Nanobody mutations against an FkbM family methyltransferase

A phenylalanine on a helix of the target, surrounded by five side chains of the binder, is the landmark of this site. The target is an FkbM family methyltransferase from Pseudomonadota, possibly one domain of it, and the binder is a nanobody. All structures and binding effects here are computed, so they are plausible estimates rather than measurements.

Target: MLYETKDNFKIYLDLRQYHMTFGIFNGQYEKFDIDIIKAVTPDKGVFFDVGGNVGYYSLSVATKPNFSGKIVSFEPLPHLWNLFSKSIVENKLSKIVTVHKLALADAPGTMELNTAEHTVNAGATSLIAGSGNTKSERSTKVETLDAMAKGLKPDSIKIDIEGAEGLFFAGAVKTIPASNPTMLVEVNREVLATLSKTTPGRIFDRLAGWGYEVWEVLEDSVRQLPTPQAIDTAFPAGRVANILAIHPDRKRDVAERLKTLNLTL

Starting nanobody: QVQLQESGGGLVQAGGSLRLSCAASGNNFRNNVMGWYRQAPGKEREFVAAINRYGKTLYADSVKGRFTISRDNAKNTVYLQMNSLKPEDTAVYYCASGDSGYWGQGTQVTVSS

A model of the two together, with the target as the first chain:
């Protein structure tokens, strides 16, 4: 379903992802989080969209005023990759947005796709459970970010891969320290434990080991999480939200950019 | 919790009209997207129409120009006006509440040729 957003870009919506699709249609899907990633991405910057889905984050960044940078996205699900690709063409963005049909993790290989991942990707609740089921492709190619970046240095990254975030970071050990991107990262304790065999506190330790400050993204504000125990307390079972990881080398610039959203670091 | 109750289904001749209603219970109806889906026997559930909190509408290509979605926020009710009905419109029609993830029980629409 092709929809023209209030930001004057067109997007092919996946009607099987009722929560995301109607959130976009209502103008409320992760609006604060999208505003953050748009603000922290420089006009000539490089944005990596890991778990691009239908492309809402990428298209929102690509169409922000004065954007002339580059966007590289990764989406392993063939149906979502196809909708995203069609939206790129529809908006004439093929020169600045690339979407790869693969998953990012800790090593190259293959990964099996299953029906539950389609349903969970439509949010915690799906009104069209099972209708997001695709049986045409049962596996996807897996790469590391370090292999896929090809020397490109991101200024910002959004990571939402439904529990594979720990595996992603393990495959990004060259790319992230080389450019210190500002990162928006989904945290879901239950799926981190299942897919990445890790915890929010261990994700914090990884980020802190690279020198990052970690901030919790709330509904209309951000709050620093100064320790691994703080993130573990903030993300109990059943809670899913984003954190914002800011490297000190970028903090002055990021703080200035976030003033446009009435945020103070 | 939102509870949804569809009504207005039935048997109609091709070229006829029906109006479906969906009464919603709970808070915050006016801020949610409301929508209609349908499922024919042996087929997957498909999108029909939606209306957002600002009154903006979406339609499936197969129903555009024939069906009209509307809402009455004072009555917590969404409507689907179905005109120029075709046998292909035969399905169970489900009301859906946006971000809450709730469905109604459905109402049968049968269009005879």
């Amino acid at each position: 379903m092709l929809y023209e957003t209030k930001d004057n870009f067109k997007i092919y919506l996946d009607l099987r992802q009722y929560h995301m699709t109607f959130g976009i249609f209502n103008g409320q899907y992760e609006k604060f989080d999208i505003d953050i990633i748009k603000a922290v991405t420089p006009d000539k910057g490089v944005f990596f969209d890991v778990g691009g889905n239908v492309g809402y984050y990428s298209l929102s960044v690509a169409t922000k005023p004065n954007f002339s940078g580059k966007i590289v996205s990764f989406e392993p699900l063939p149906h979502l990759w196809n909708l995203f690709s069609k939206s790129i063409v529809e908006n004439k963005l093929s020169k600045i947005v690339t979407v790869h049909k693969l998953a990012l993790a800790d090593a190259p290989g293959t990964m099996e796709l299953n029906t539950a991942e389609h349903t969970v990707n439509a949010g915690a609740t799906s009104l069209i459970a099972g209708s997001g089921n695709t049986k045409s492709e049962r596996s996807t190619k897996v790469e590391t970010l370090d292999a896929m970046a090809k020397g490109l240095k991101p200024d910002s990254i959004k990571i939402d891969i439904e529990g594979a975030e720990g595996l992603f970071f393990a495959g990004a050990v060259k790319t992230i320290p080389a450019s210190n991107p500002t990162m928006l990262v989904e945290v879901n304790r239950e799926v981190l434990a299942t897919l990445s065999k890790t915890t929010p506190g261990r994700i914090f330790d990884r980020l802190a080991g690279w020198g990052y400050e970690v901030w919790e993204v709330l509904e209309d504000s951000v709050r620093q999480l100064p320790t691994p125990q703080a993130i573990d307390t903030a993300f109990p079972a059943g809670r899913v939200a984003n954190i914002l990881a800011i490297h000190p080398d970028r903090k002055r610039d990021v703080a200035e950019r976030l003033k446009t959203l009435n945020l103070t670091l | 919790q939102v509870q949804l109750q569809e009504s207005g289904g039935g048997l109609v001749q091709a070229g006829g009209s029906l109006r479906l209603s969906c009464a919603a219970s709970g808070n915050n109806f006016r801020n949610n997207v409301m929508g209609w889906y349908r499922q024919a026997p042996g087929k997957e559930r498909e999108f029909v129409a939606a209306i957002n909190r600002y009154g903006k509408t979406l339609y499936a290509d197969s129903v555009k120009g024939r069906f009209t979605i509307s809402r009455d926020n004072a009555k917590n009710t969404v409507y689907l006006q179905m005109n120029s009905l075709k046998p292909e419109d035969t399905a169970v029609y489900y009301c859906a509440s946006g971000d809450s993830g709730y469905w109604g029980q459905g109402t049968q629409v049968t269009v005879s040729s």

Numbering runs sequentially along each chain, not by an antibody scheme. The landmark is target Phe22, touched by binder Val33, Tyr37, Phe47 and Ala50, with the CDR3 loop close by. Target Phe25 and Asn26, also helical, meet CDR1 and CDR2. On one flank, CDR2 reaches target Tyr3 and Lys6. On the other, the CDR3 backbone hydrogen-bonds to target Tyr18.

Round 1. Mutating binder tyrosine 102 to phenylalanine should make binding about the same, by prediction. This CDR3 tyrosine has no consistent contact with the target, and without its hydroxyl the ring only grazes target Asn121. Binder Leu58 also slips off target Tyr3. A conservative swap at the rim probably has little to offer, and Tyr102 stays.

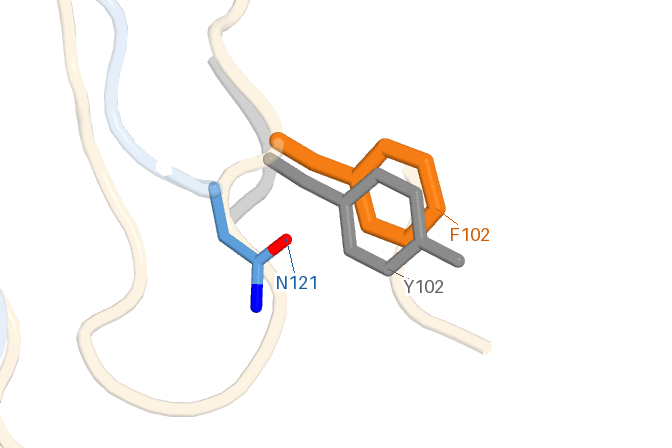
Tyrosine 102 to phenylalanine near target Asn121, with the old binder laid onto the new pose, the old side chain gray, the new one orange and target residues blue. The close-ups each come from a single predicted structure, whose polar contacts are dashed; a bond that most other predictions lack is treated as absent in the text.

Round 2. With binder tyrosine 59 mutated to lysine, the predicted hold on the target is essentially unchanged. Both the ring and the charged chain merely brush target Met1. This CDR2 position seems too peripheral for the difference to matter, and the mutation is not kept.

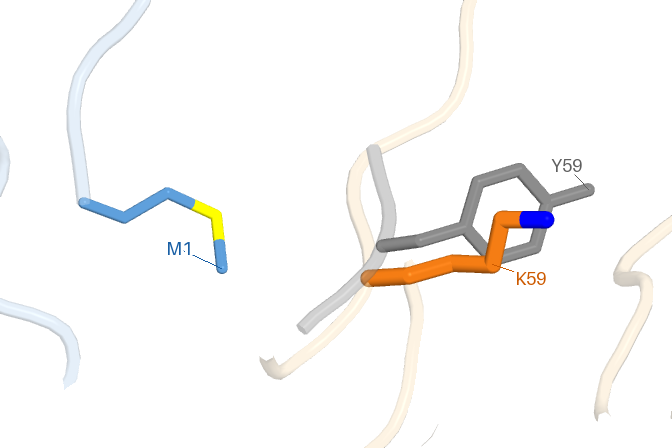
Tyrosine 59 to lysine, with target Met1.

Round 3. Binder lysine 56 to arginine is tried; binding holds steady, per the model. In CDR2, the lysine only skims target Tyr3, Glu4 and Phe25. Arginine packs against Tyr3 and hydrogen-bonds to it and to the Glu4 backbone, but the pose shifts and binder Leu58 leaves Tyr3. The gains and losses may cancel, so the starting design stands.

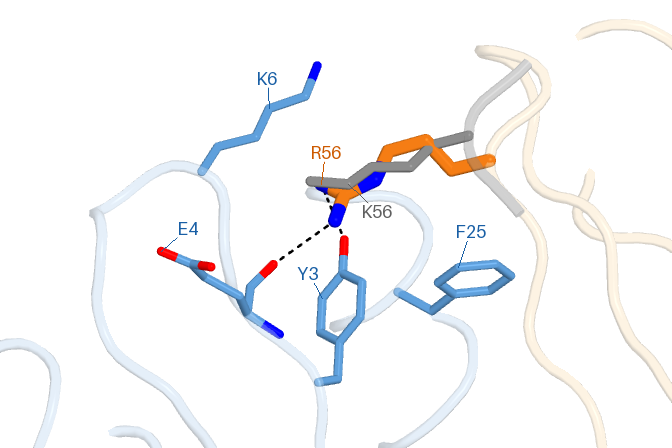
Lysine 56 to arginine, with target Tyr3, Glu4, Lys6 and Phe25.

Round 4. Relative to the best design so far, binder asparagine 52 to arginine is predicted to disfavor complex formation. This CDR2 asparagine hydrogen-bonds to the backbone of target Phe25 and rests against Phe25 and Asn26. Arginine keeps the Phe25 contacts and bonds to target Tyr3, but leaves Asn26 and brings its positive charge near target Lys6. The pose moves: binder Asn31 and Arg53 lose their backbone bonds to Asn26, and binder Phe47 leaves target Met1. A new salt bridge from binder Glu44 to target Arg16 and packing of binder Ala96 on target Phe22 apparently cannot compensate. Asn52 stays.

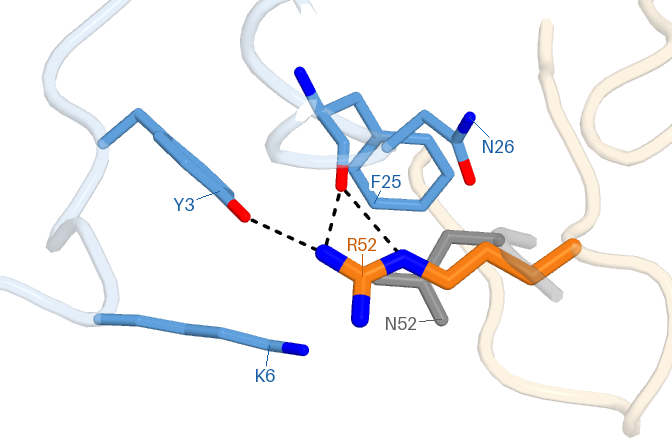
Asparagine 52 to arginine, with target Tyr3, Lys6, Phe25 and Asn26.

Round 5. Modeling suggests that, upon mutation of leucine 58 to threonine, the binder loses much of its affinity. The CDR2 leucine lies against the rings of target Tyr3 and Phe25, whereas the threonine variant yields no reliable complex to inspect. A shorter side chain bearing a hydroxyl may be a poor cover for this nonpolar surface. Leu58 is retained.

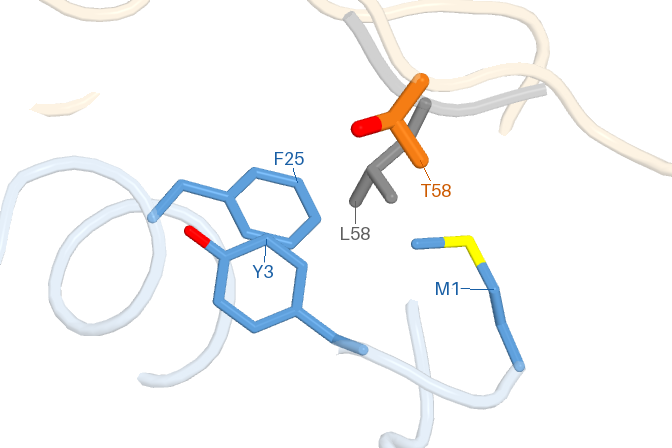
Leucine 58 to threonine, with target Met1, Tyr3 and Phe25.

Round 6. Relative to the best design so far, binder asparagine 52 to serine makes the predicted interaction far weaker. No trustworthy pose emerges. Serine can form hydrogen bonds, but it may be too short to reach the backbone of target Phe25 while also filling the space against Asn26. The mutation is dropped.

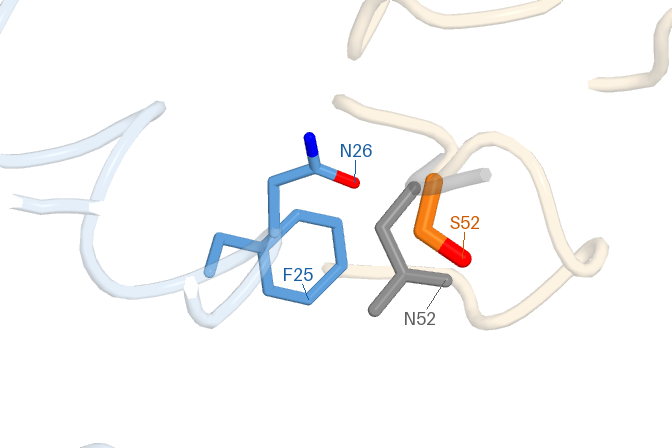
Asparagine 52 to serine, with target Phe25 and Asn26.

Round 7. Introducing binder asparagine 52 to tryptophan is expected to make binding much weaker. Again the binder cannot be placed with confidence. A large, rigid ring probably does not fit where the small amide nestles against target Phe25 and Asn26, even with an aromatic partner at hand. The starting design carries on.

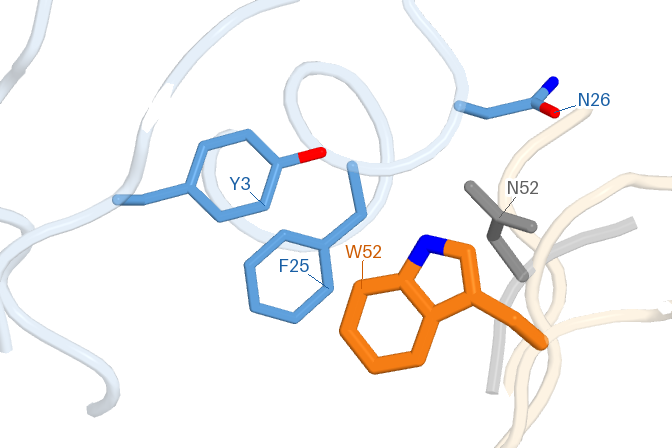
Asparagine 52 to tryptophan, with target Tyr3, Phe25 and Asn26.

Round 8. With binder glycine 98 mutated to proline, the modeled hold on the target tightens. The CDR3 glycine makes a backbone hydrogen bond to target Tyr18. Proline gives that up and sets its ring against target Phe22, and binder Asp99 now packs there too, although binder Leu58 comes off target Tyr3. Covering more of Phe22 seems to outweigh these losses, and proline may also stiffen the loop. Pro98 is carried forward.

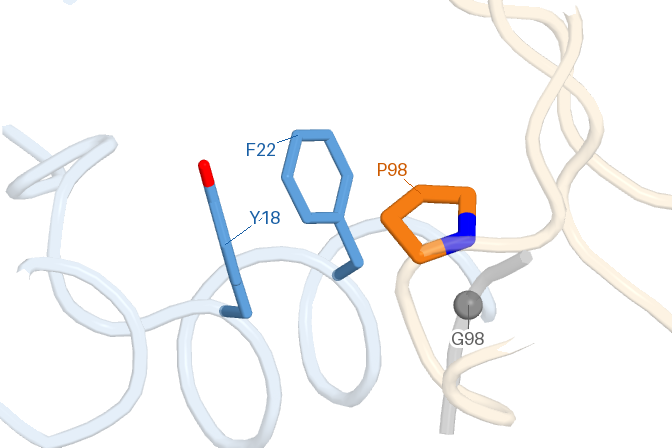
Glycine 98 to proline, with target Tyr18 and Phe22.

Round 9. Binder asparagine 52 to glutamine is tried; binding drops sharply, per the model. Glutamine still touches target Phe25 and Asn26 but makes no bond to the Phe25 backbone. Binder Arg53 also loses a bond to the Asn26 backbone, while binder Phe47 and Lys56 part from target Met1 and Tyr3, respectively. One extra methylene seems enough to misplace the amide. Since arginine keeps the Phe25 bond and still falls short, the position probably demands both that bond and a compact fit. Asn52 stays.

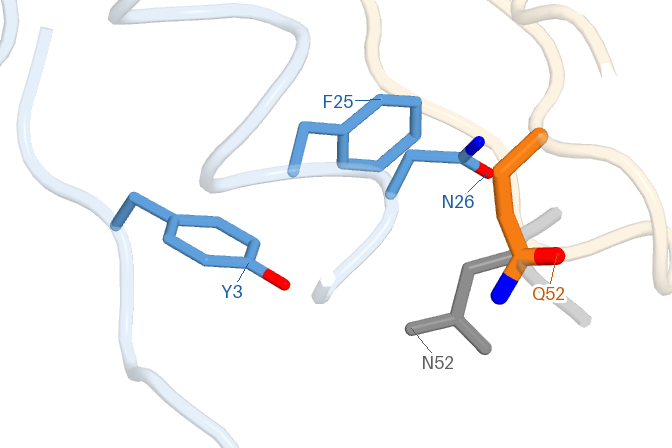
Asparagine 52 to glutamine, with target Tyr3, Phe25 and Asn26.

Round 10. Relative to the best design so far, binder aspartate 99 to tyrosine seems in the prediction to favor complex formation. The CDR3 aspartate touches only target Phe22. Tyrosine spreads over target His19, Phe22, Gly23 and Gln28, and its backbone hydrogen-bonds to His19. Binder Arg53 trades its packing on Gln28 for a bond to the backbone of target Gly27. A broad ring likely suits this stretch better than a small carboxylate, especially since glycine leaves the helix surface open. Tyr99 joins Pro98.

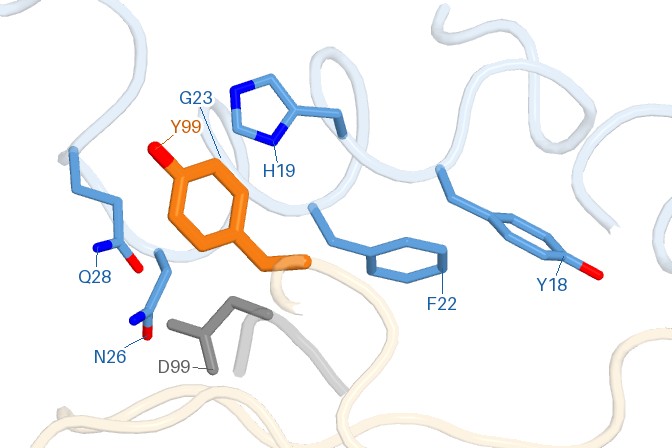
Aspartate 99 to tyrosine, with target Tyr18, His19, Phe22, Gly23, Asn26 and Gln28.

Round 11. Modeling suggests that, upon mutation of arginine 53 to lysine, the binder retains its affinity. The CDR2 arginine's bonds to the backbones of target Asn26 and Gly27 disappear. Lysine still packs on Asn26 and bonds to it through its own main chain, so those shared contacts may be the ones that count. With nothing gained, Arg53 remains.

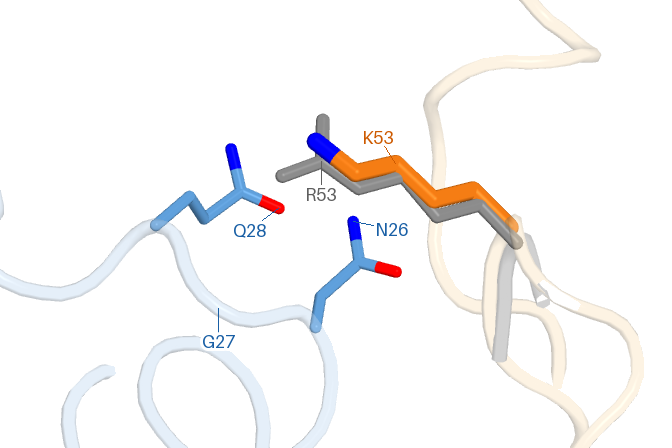
Arginine 53 to lysine, with target Asn26, Gly27 and Gln28.

Round 12. Relative to the best design so far, binder lysine 56 to glutamate makes the predicted interaction stronger. By now the lysine packs on target Tyr3 and Phe25. Glutamate keeps both contacts and adds a hydrogen bond to Tyr3 and a salt bridge to target Lys6. Arginine also bonds to Tyr3 in round 3, without benefit, so the complementary charge is the likelier explanation. Glu56 is carried forward.

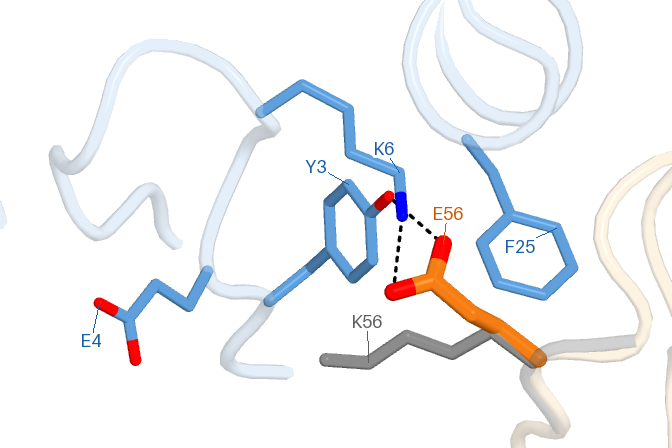
Lysine 56 to glutamate, with target Tyr3, Glu4, Lys6 and Phe25.

Round 13. Adding binder isoleucine 51 to glutamate should leave predicted binding much as it is. Either residue only grazes target Phe25 from this CDR2 position, and the new carboxylate finds no partner on the target. Ile51 stays.

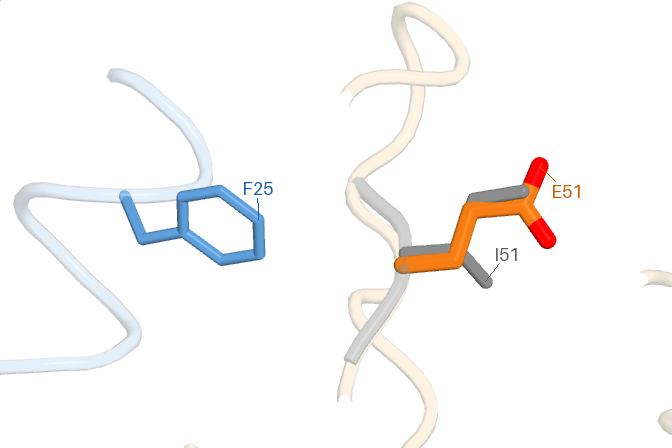
Isoleucine 51 to glutamate, with target Phe25.

Round 14. With binder leucine 58 mutated to valine, the computed hold on the target is about the same. Leucine now packs on target Met1 and Phe25, and valine reaches both. Valine is nearly the shape of threonine, so the loss in round 5 looks more like a matter of polarity than of size, though the binder has changed in between. Leu58 is retained.

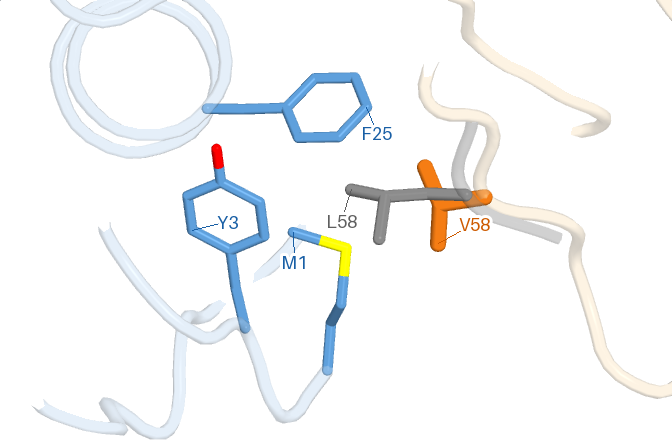
Leucine 58 to valine, with target Met1, Tyr3 and Phe25.

Round 15. Binder glutamate 56 to leucine is tried; binding drops, per the model. Leucine keeps the packing on target Phe25 but loses the contacts with Tyr3 and the salt bridge to Lys6. Nonpolar contact alone apparently cannot replace them, which supports the case for a negative charge here. Glu56 stays.

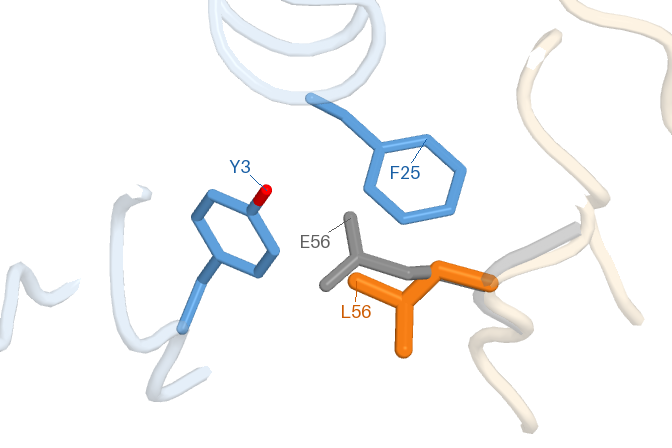
Glutamate 56 to leucine, with target Tyr3 and Phe25 and the old binder laid onto the new pose.

Round 16. Relative to the best design so far, binder valine 33 to tyrosine is predicted to strongly disfavor complex formation. The CDR1 valine fits among target Phe22, Phe25 and Asn26. Tyrosine touches Phe22 and Asn26 and makes a backbone bond to the latter, but loses Phe25. Binder Glu56 also leaves Phe25, Pro98 leaves Phe22, and Tyr99 loses its bond to target His19. The ring probably wedges the center of the interface apart. Val33 is retained.

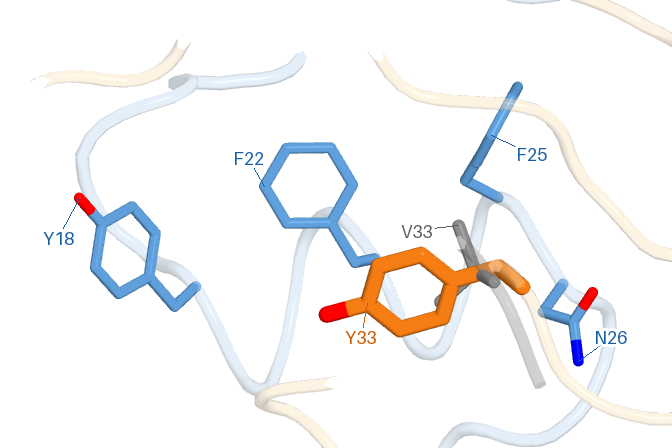
Valine 33 to tyrosine, with target Tyr18, Phe22, Phe25 and Asn26.

Round 17. Modeling suggests that, upon mutation of alanine 50 to glycine, the binder keeps about the same affinity. The CDR2 alanine's methyl packs on target Phe22 and Phe25, while glycine scarcely reaches Phe25. The contacts do not explain why this costs so little. Ala50 stays.

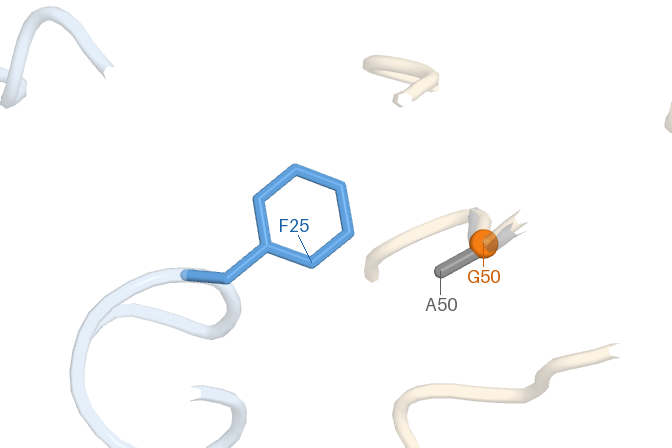
Alanine 50 to glycine, with target Phe25 and the old binder laid onto the new pose.

The best design overall is that of round 12, combining glycine 98 to proline, aspartate 99 to tyrosine and lysine 56 to glutamate. It is predicted to bind far better than the start, and its interface is modeled with confidence.

Final nanobody: QVQLQESGGGLVQAGGSLRLSCAASGNNFRNNVMGWYRQAPGKEREFVAAINRYGETLYADSVKGRFTISRDNAKNTVYLQMNSLKPEDTAVYYCASPYSGYWGQGTQVTVSS

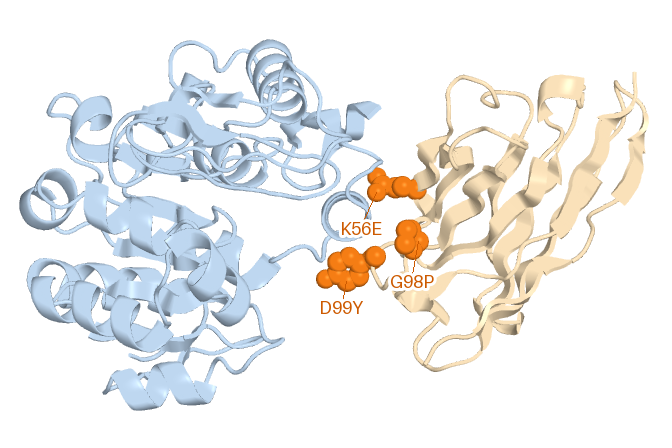
The whole final complex, with the target pale blue, the binder pale orange and the side chains that differ from the start as orange spheres.

The predictions favor a binder that closely covers target Phe22, Phe25 and Asn26. At the center, they favor a compact valine at binder position 33 and asparagine at 52, bonded to the Phe25 backbone. Binder Asn31 and Arg53 hold target Asn26 through their main chains, and framework Tyr37 and Phe47, never varied here, border Phe22. In CDR3, the preferred pair is proline at 98 against Phe22 and tyrosine at 99, lying from target His19 across to Gln28. On the other flank, binder position 56 does best with a carboxylate for target Tyr3 and Lys6, and 58 with a nonpolar leucine or valine over Met1 and Phe25.

The mutations tried at binder positions 50, 51, 53, 59 and 102 make little predicted difference. The predictions argue against a bulky ring at 33, a small polar side chain at 58, giving up the negative charge at 56, and every replacement tried for Asn52, whether smaller, larger or charged.